Reading a Sigma Factor's Surface: Questions and Answers on a Three-Helix Binder

The surface covered here is a largely helical face of a Sigma-70 family RNA polymerase sigma factor from Bacillota, rich in arginine and lysine, with a few acids and several oily patches between them. Sigma factors guide RNA polymerase to promoters. The binder is a minibinder of 75 residues folded as three helices. Every structure and every outcome described below was computed, not measured in a laboratory.

Target sequence: MSLGSCSRTSAGKATHKTGATYMLWMYMAMLETAEQKDKIAYIYENYAGMMYHVAIGVVGEHYLAEDAVHETFLRLIRIIDEVEIDDAKKLKRFLVLLTHSKAVDAVRKLNKMKPTSDDELANHPTTENGPEDVALNAIAF

Starting binder sequence: DDDEEDMELMEEIMKLLDAIYDLLEELGADEDILEKIKDKVFKILAKDPSEEQLKKIAEILKEIVEKLKEILKKQ

In the starting model, the binder's helix 1 places acids and oily side chains along the target's Lys89, Arg93, Leu97, Arg108 and Lys112. Its helix 2 crosses the middle, from the target's Arg75 and Glu82 to Phe94, Leu98 and Ser101. Its helix 3 leans on the target's Pro131, Val134, Ala138 and Phe141. Each trial swaps one or two binder residues in the working design, which is replaced only when a trial is predicted to do better.

Q: Is Lys43 to Arg, in the binder's helix 2, a gain-of-affinity substitution?

A: Yes, affinity is predicted to improve, and this swap enters the working design. Lys43 makes only a glancing contact with the target's Glu82. Arg43 forms a salt bridge with Glu82 and also lies against the target's Ile79, despite sitting near the like-charged Arg78. A likely reason is that the larger arginine keeps the positive charge while covering more of the surface.

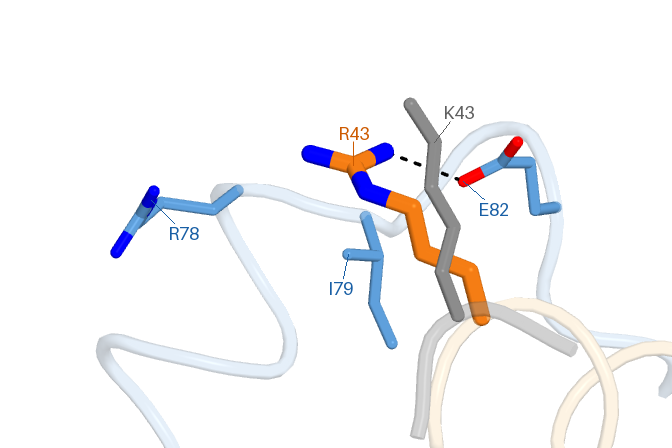
Close-up of Lys43 to Arg, with the old side chain gray, the new one orange and the target's Arg78, Ile79 and Glu82 blue. Throughout, dashed lines are the polar contacts of just the one model drawn; the text counts only contacts that most of the models share.

Q: I'd be very thankful if you could tell me whether the variant with Leu34 to Gln, in helix 2, and Gln75 to Glu, at the C-terminal end, loses or gains affinity relative to the working design.

A: It is predicted to lose affinity, by a large margin, so the working design stays. Leu34 only grazes the target's Arg108, and Gln34 has no lasting contact. Glu75 merely grazes the target's Thr126, where Gln75 touched nothing. Elsewhere the binder even gains a salt bridge, from Asp22 to the target's Arg108. The contacts do not explain so large a loss, and the two swaps cannot be told apart.

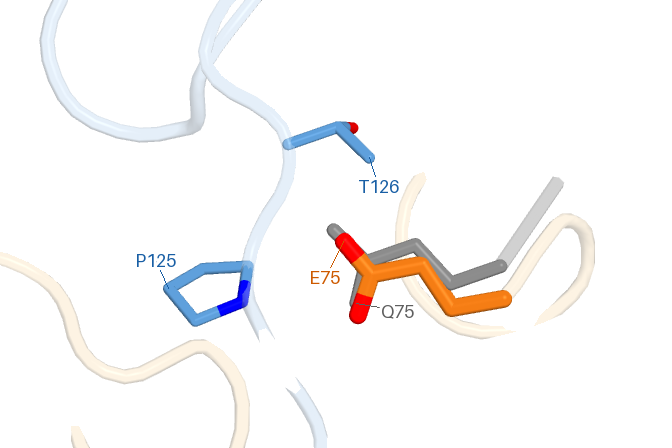
Close-up of Gln75 to Glu, with the old binder laid onto the new pose and the target's Pro125 and Thr126 drawn.

Q: What is the expected binding outcome of Asp3 to Leu, near the start of helix 1, together with Ile37 to Pro, in the middle of helix 2?

A: Probably much diminished binding, so neither swap is kept. Asp3 pairs with the target's Lys89, whereas Leu3 rests against the target's Arg93 and offers no charge. Residue 37 has no lasting target contact before or after. The binder settles differently, and Glu31 loses its salt bridge to the target's Lys112. Proline generally fits poorly inside a helix, which may matter here, but the trial does not separate it from the lost charge at position 3.

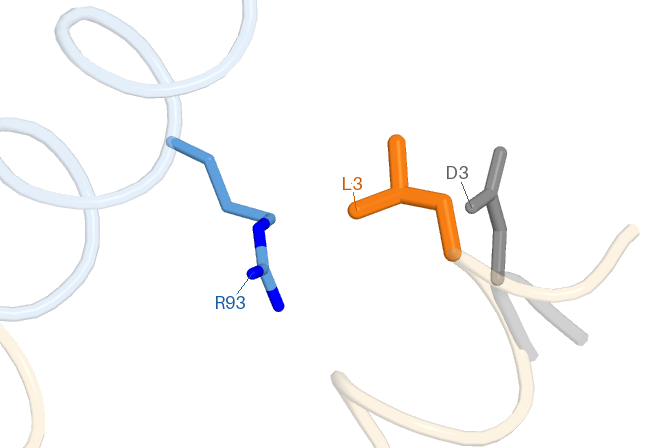
Close-up of Asp3 to Leu, with the old binder laid onto the new pose and the target's Arg93 drawn.

Q: Gain, loss or no change from Asp48 to Gly, in the loop after helix 2?

A: No change is predicted, and the working design keeps Asp48. That aspartate forms a salt bridge with the target's Lys90 but also sits close to the target's Asp87, a like charge. Gly48 gives up both and makes a hydrogen bond to Lys90 through its own backbone. Perhaps the lost attraction and the relieved repulsion roughly cancel.

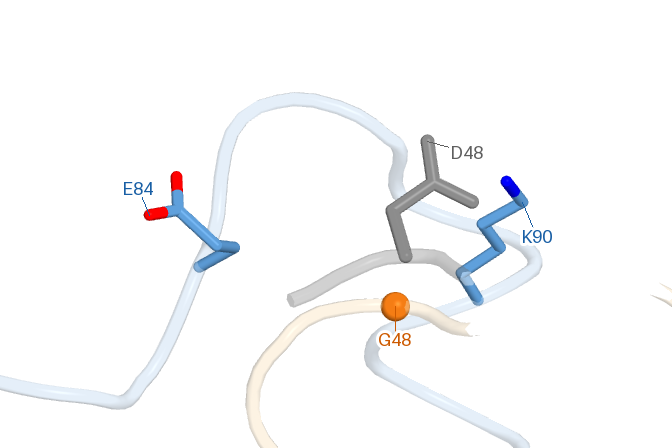
Close-up of Asp48 to Gly, with the target's Glu84 and Lys90 drawn.

Q: Is the pair Met10 to Glu, in helix 1, and Lys36 to Gly, in helix 2, a gain-of-affinity substitution?

A: Yes, affinity is predicted to improve, and both swaps join the working design. Met10 rests against the target's Arg93 and Leu97. Glu10 keeps the Leu97 contact and adds a salt bridge to Arg93, a sensible match of opposite charges. Residue 36 has no lasting target contact as either lysine or glycine. Because the swaps arrive together, the gain cannot be assigned to Glu10 alone.

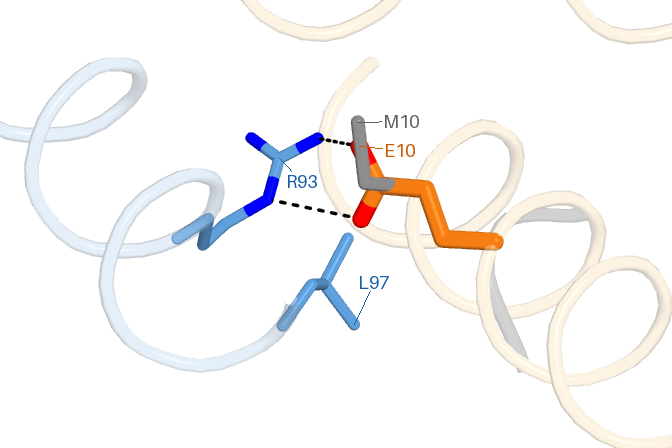
Close-up of Met10 to Glu, with the target's Arg93 and Leu97 drawn.

Q: I'd be very thankful if you could tell me whether the variant with Glu11 to Asp, in helix 1, and Ile57 to Val, in helix 3, loses or gains affinity relative to the working design.

A: Neither gain nor loss is predicted, and the working design is unchanged. Glu11 has no lasting target contact, while Asp11 forms a salt bridge with the target's Arg93. At the same time the binder's Asp3 loses its own bridge to that arginine, so one acid may simply stand in for another. Val57 still lies against the target's Phe141, as Ile57 did.

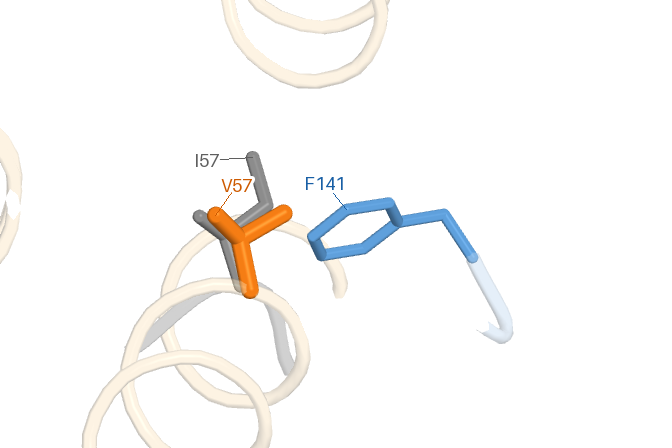
Close-up of Ile57 to Val, with the target's Phe141 drawn.

Q: What is the expected binding outcome of Ala46 to Leu, near the end of helix 2?

A: Probably much diminished binding, so Ala46 stays. The alanine sits against the target's Val83 and Phe94, and its backbone shares a hydrogen bond with the backbone of the target's Glu84. Leu46 touches more, adding the target's Ile79 and Glu82, but that hydrogen bond disappears and the whole binder moves. Met14 leaves the target's Leu97, and Glu31 leaves Lys112. The likely reason is size: leucine seems too bulky for this close approach.

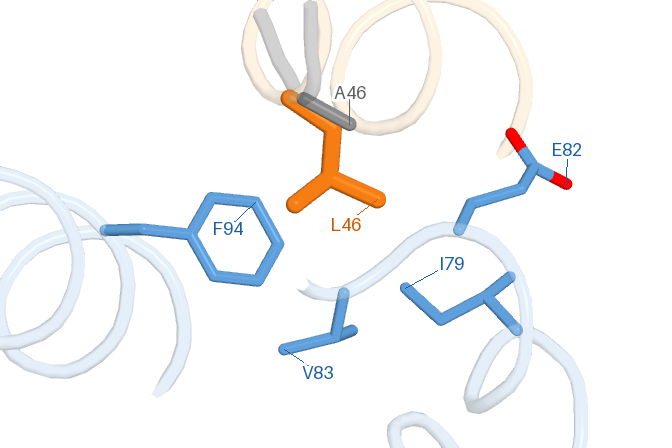
Close-up of Ala46 to Leu, with the old binder laid onto the new pose and the target's Ile79, Glu82, Val83 and Phe94 drawn.

Q: Gain, loss or no change from Lys47 to Asn, at the end of helix 2?

A: A loss is predicted, and Lys47 remains in the working design. The lysine forms a salt bridge with the target's Glu82. Asn47 is uncharged and turns up against the target's Lys90 instead. The binder also shifts, and at helix 1 Asp3 loses its bridges to the target's Lys89 and Arg93, while Met7 leaves Arg93. Losing the positive charge opposite Glu82 probably contributes.

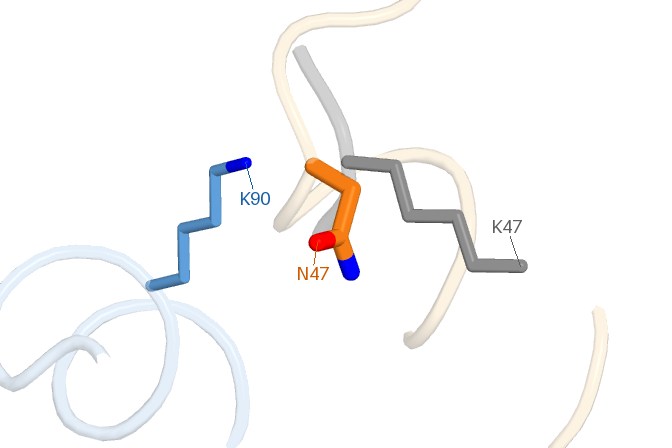
Close-up of Lys47 to Asn, with the old binder laid onto the new pose and the target's Lys90 drawn.

Q: Is Asp39 to Glu, in helix 2, a gain-of-affinity substitution?

A: No, affinity is predicted to be about the same, and the working design keeps Asp39. The aspartate forms a salt bridge with the target's Arg75. Glu39 still touches Arg75 but bridges to the target's Arg78. With two arginines available, either acid probably finds a partner.

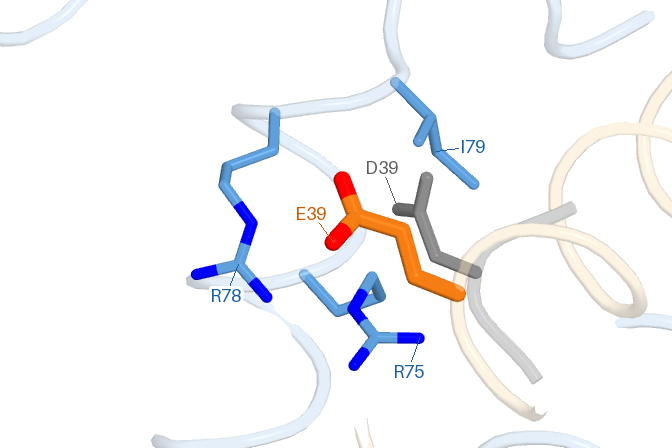
Close-up of Asp39 to Glu, with the target's Arg75, Arg78 and Ile79 drawn.

Q: I'd be very thankful if you could tell me whether the variant with Tyr21 to Arg, in helix 1, and Lys40 to Met, in helix 2, loses or gains affinity relative to the working design.

A: It is predicted to lose affinity, again by a large margin, and neither swap is kept. Tyr21 lies against the target's Arg108. Arg21 stays there and gains a salt bridge to the target's Asp105, but now puts like charges side by side, a plausible source of strain. Lys40 touches the target's Ile139 and Phe141, and Met40 touches neither. The binder shifts, and its Val41, Ile44 and Ile57 all come away from Phe141. Which swap does more harm is unresolved.

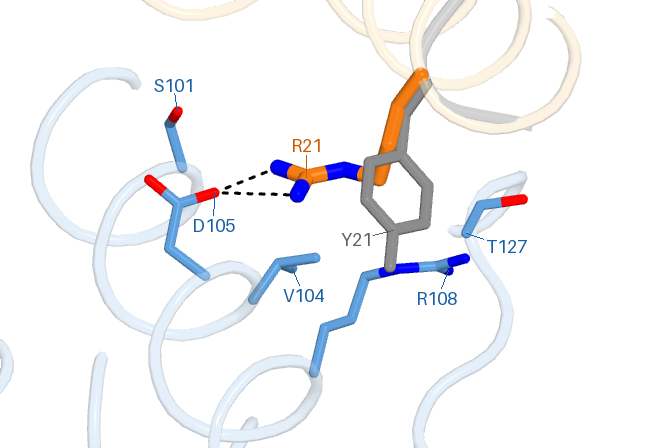
Close-up of Tyr21 to Arg, with the old binder laid onto the new pose and the target's Ser101, Val104, Asp105, Arg108 and Thr127 drawn.

Q: What is the expected binding outcome of Ile71 to Met, toward the end of helix 3?

A: Probably unchanged binding, so Ile71 stays. The isoleucine rests against the target's Val134. Met71 does too, and also reaches the target's Gly130 and Pro131. Both side chains are oily, which may be all this spot asks for, and the extra contact brings no predicted benefit.

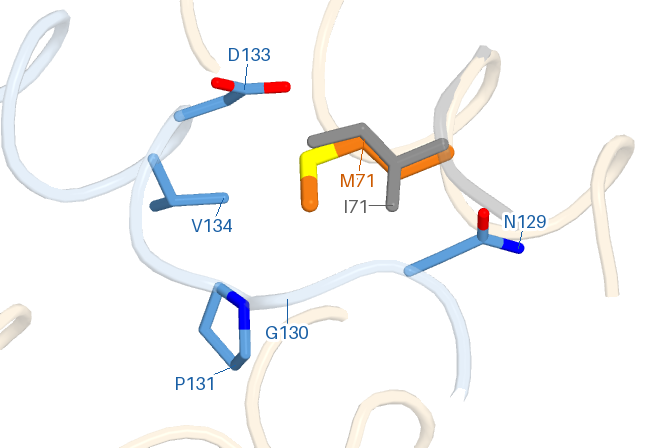
Close-up of Ile71 to Met, with the target's Asn129, Gly130, Pro131, Asp133 and Val134 drawn.

Q: Gain, loss or no change from Phe42 to Ile and Arg43 to Lys, neighbors in helix 2?

A: A large loss is predicted, and the working design keeps both residues. Phe42 lies against the target's Leu97, Leu98 and Ser101. Ile42 holds the two leucines and adds the target's Phe94, but leaves Ser101. Lys43 keeps the salt bridge to the target's Glu82 yet gives up Ile79. The binder shifts, and Asp3 and Met7 lose their hold on the target's Arg93. Lysine at 43 was only plainly weaker in the first trial, so losing the large aromatic ring may account for much of the drop, though Phe42 is not tested alone.

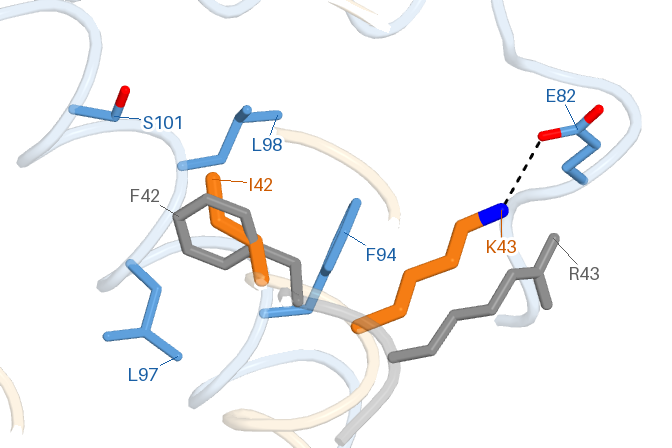
Close-up of Phe42 to Ile and Arg43 to Lys, with the old binder laid onto the new pose and the target's Glu82, Phe94, Leu97, Leu98 and Ser101 drawn.

Q: Is the pair Glu10 to Gln, in helix 1, and Asp39 to Glu, in helix 2, a gain-of-affinity substitution?

A: No, affinity is predicted to be about the same, and the working design stays. Glu10 bridges to the target's Arg93 and touches Leu97. Gln10 touches both but carries no charge to pair. Glu39 again trades the target's Arg75 for Arg78. Since the glutamate at 39 was neutral by itself, the charge at position 10 appears to matter little.

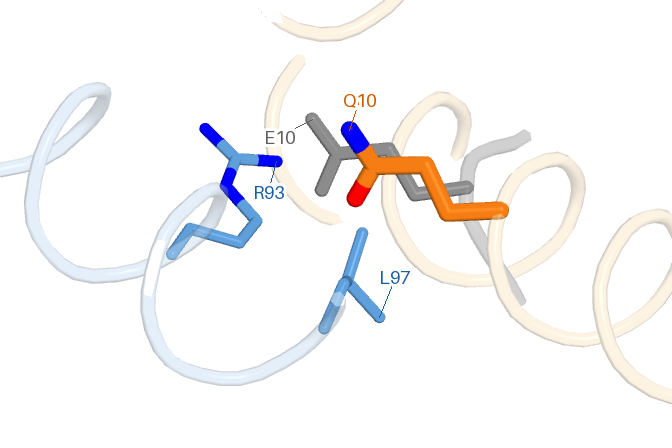
Close-up of Glu10 to Gln, with the target's Arg93 and Leu97 drawn.

Q: I'd be very thankful if you could tell me whether the Arg43 to Ile variant, in helix 2, loses or gains affinity relative to the working design.

A: It is predicted to lose affinity, so Arg43 stays. The arginine bridges to the target's Glu82 and lies against Ile79. Ile43 abandons both and rests on the target's Phe94. The binder shifts, and Asp3 and Met7 lose their contacts with the target's Arg93. An oily side chain cannot pair with Glu82, which probably explains part of the loss.

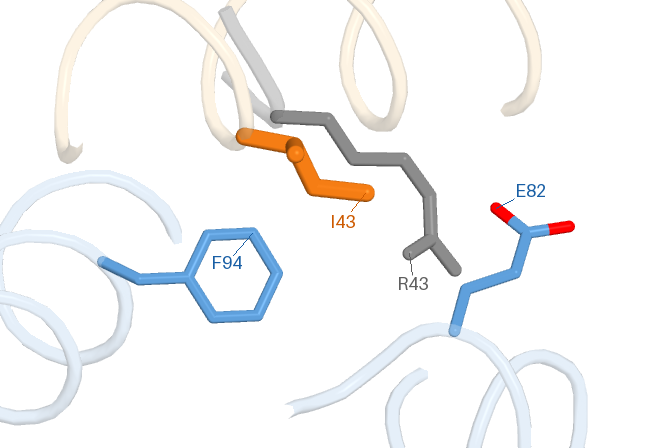
Close-up of Arg43 to Ile, with the old binder laid onto the new pose and the target's Glu82 and Phe94 drawn.

Q: What is the expected binding outcome of Glu31 to Asp, at the start of helix 2?

A: Probably unchanged binding, and Glu31 is retained. Both acids form a salt bridge with the target's Lys112, so the negative charge seems to count for more than the side chain's length.

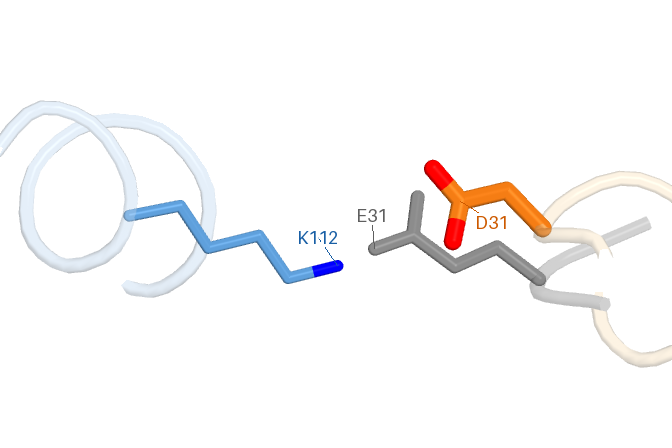
Close-up of Glu31 to Asp, with the target's Lys112 drawn.

Q: Gain, loss or no change from Met7 to Glu, in helix 1?

A: No change is predicted, and the working design keeps Met7. Both residues rest against the target's Arg93, and Glu7 forms no salt bridge there. Ile57 and Ile71 lose their contacts with the target's Phe141 and Val134, apparently without cost. Perhaps simple coverage of Arg93 is enough at this position.

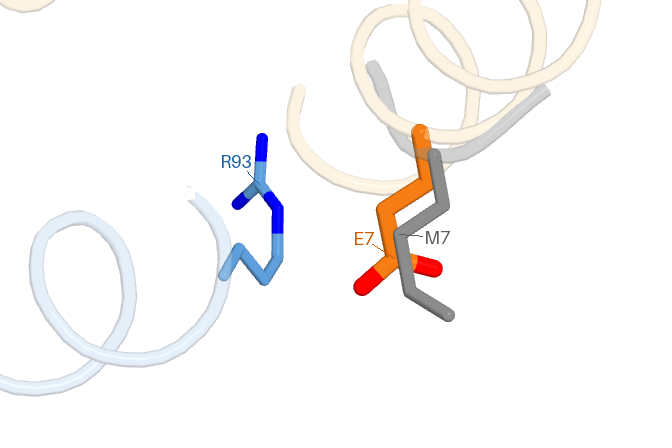
Close-up of Met7 to Glu, with the target's Arg93 drawn.

The best design overall carries Lys43 to Arg, Met10 to Glu and Lys36 to Gly, and is predicted to bind better than the start.

Final binder sequence: DDDEEDMELEEEIMKLLDAIYDLLEELGADEDILEGIKDKVFRILAKDPSEEQLKKIAEILKEIVEKLKEILKKQ

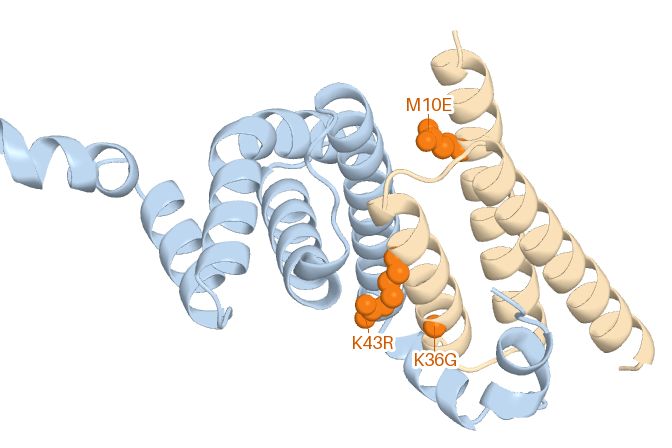
The whole final complex, with the target pale blue, the binder pale orange and the side chains that differ from the start shown as orange spheres.

What does this target want from a binder? The predictions favor a helix 2 that fits closely. Position 43 favors arginine, which serves the target's Glu82 and Ile79 better than lysine or isoleucine. Position 46 favors a small alanine beside Val83 and Phe94. Position 47 favors lysine over asparagine, although its bridge to Glu82 also vanished in the neutral Asp48 to Gly trial, so that bridge may not be the whole story. Position 42 probably wants a large aromatic against Leu97 and Leu98, a lesson blurred by the swap made beside it.

Around the target's basic residues, acids suit positions 31 and 39, and aspartate and glutamate do equally well at each. Position 10 accepts glutamate or glutamine near Arg93, and position 7 accepts methionine or glutamate. Position 48 tolerates glycine, and position 71 takes either isoleucine or methionine.

The predictions advise against bulk at position 46 and against losing the positive charge at 43 or 47. They also warn against three pairs whose separate effects remain unknown: Leu34 to Gln with Gln75 to Glu, Asp3 to Leu with Ile37 to Pro, and Tyr21 to Arg with Lys40 to Met. More contacts do not guarantee a better prediction, as Leu46 and Met71 both show.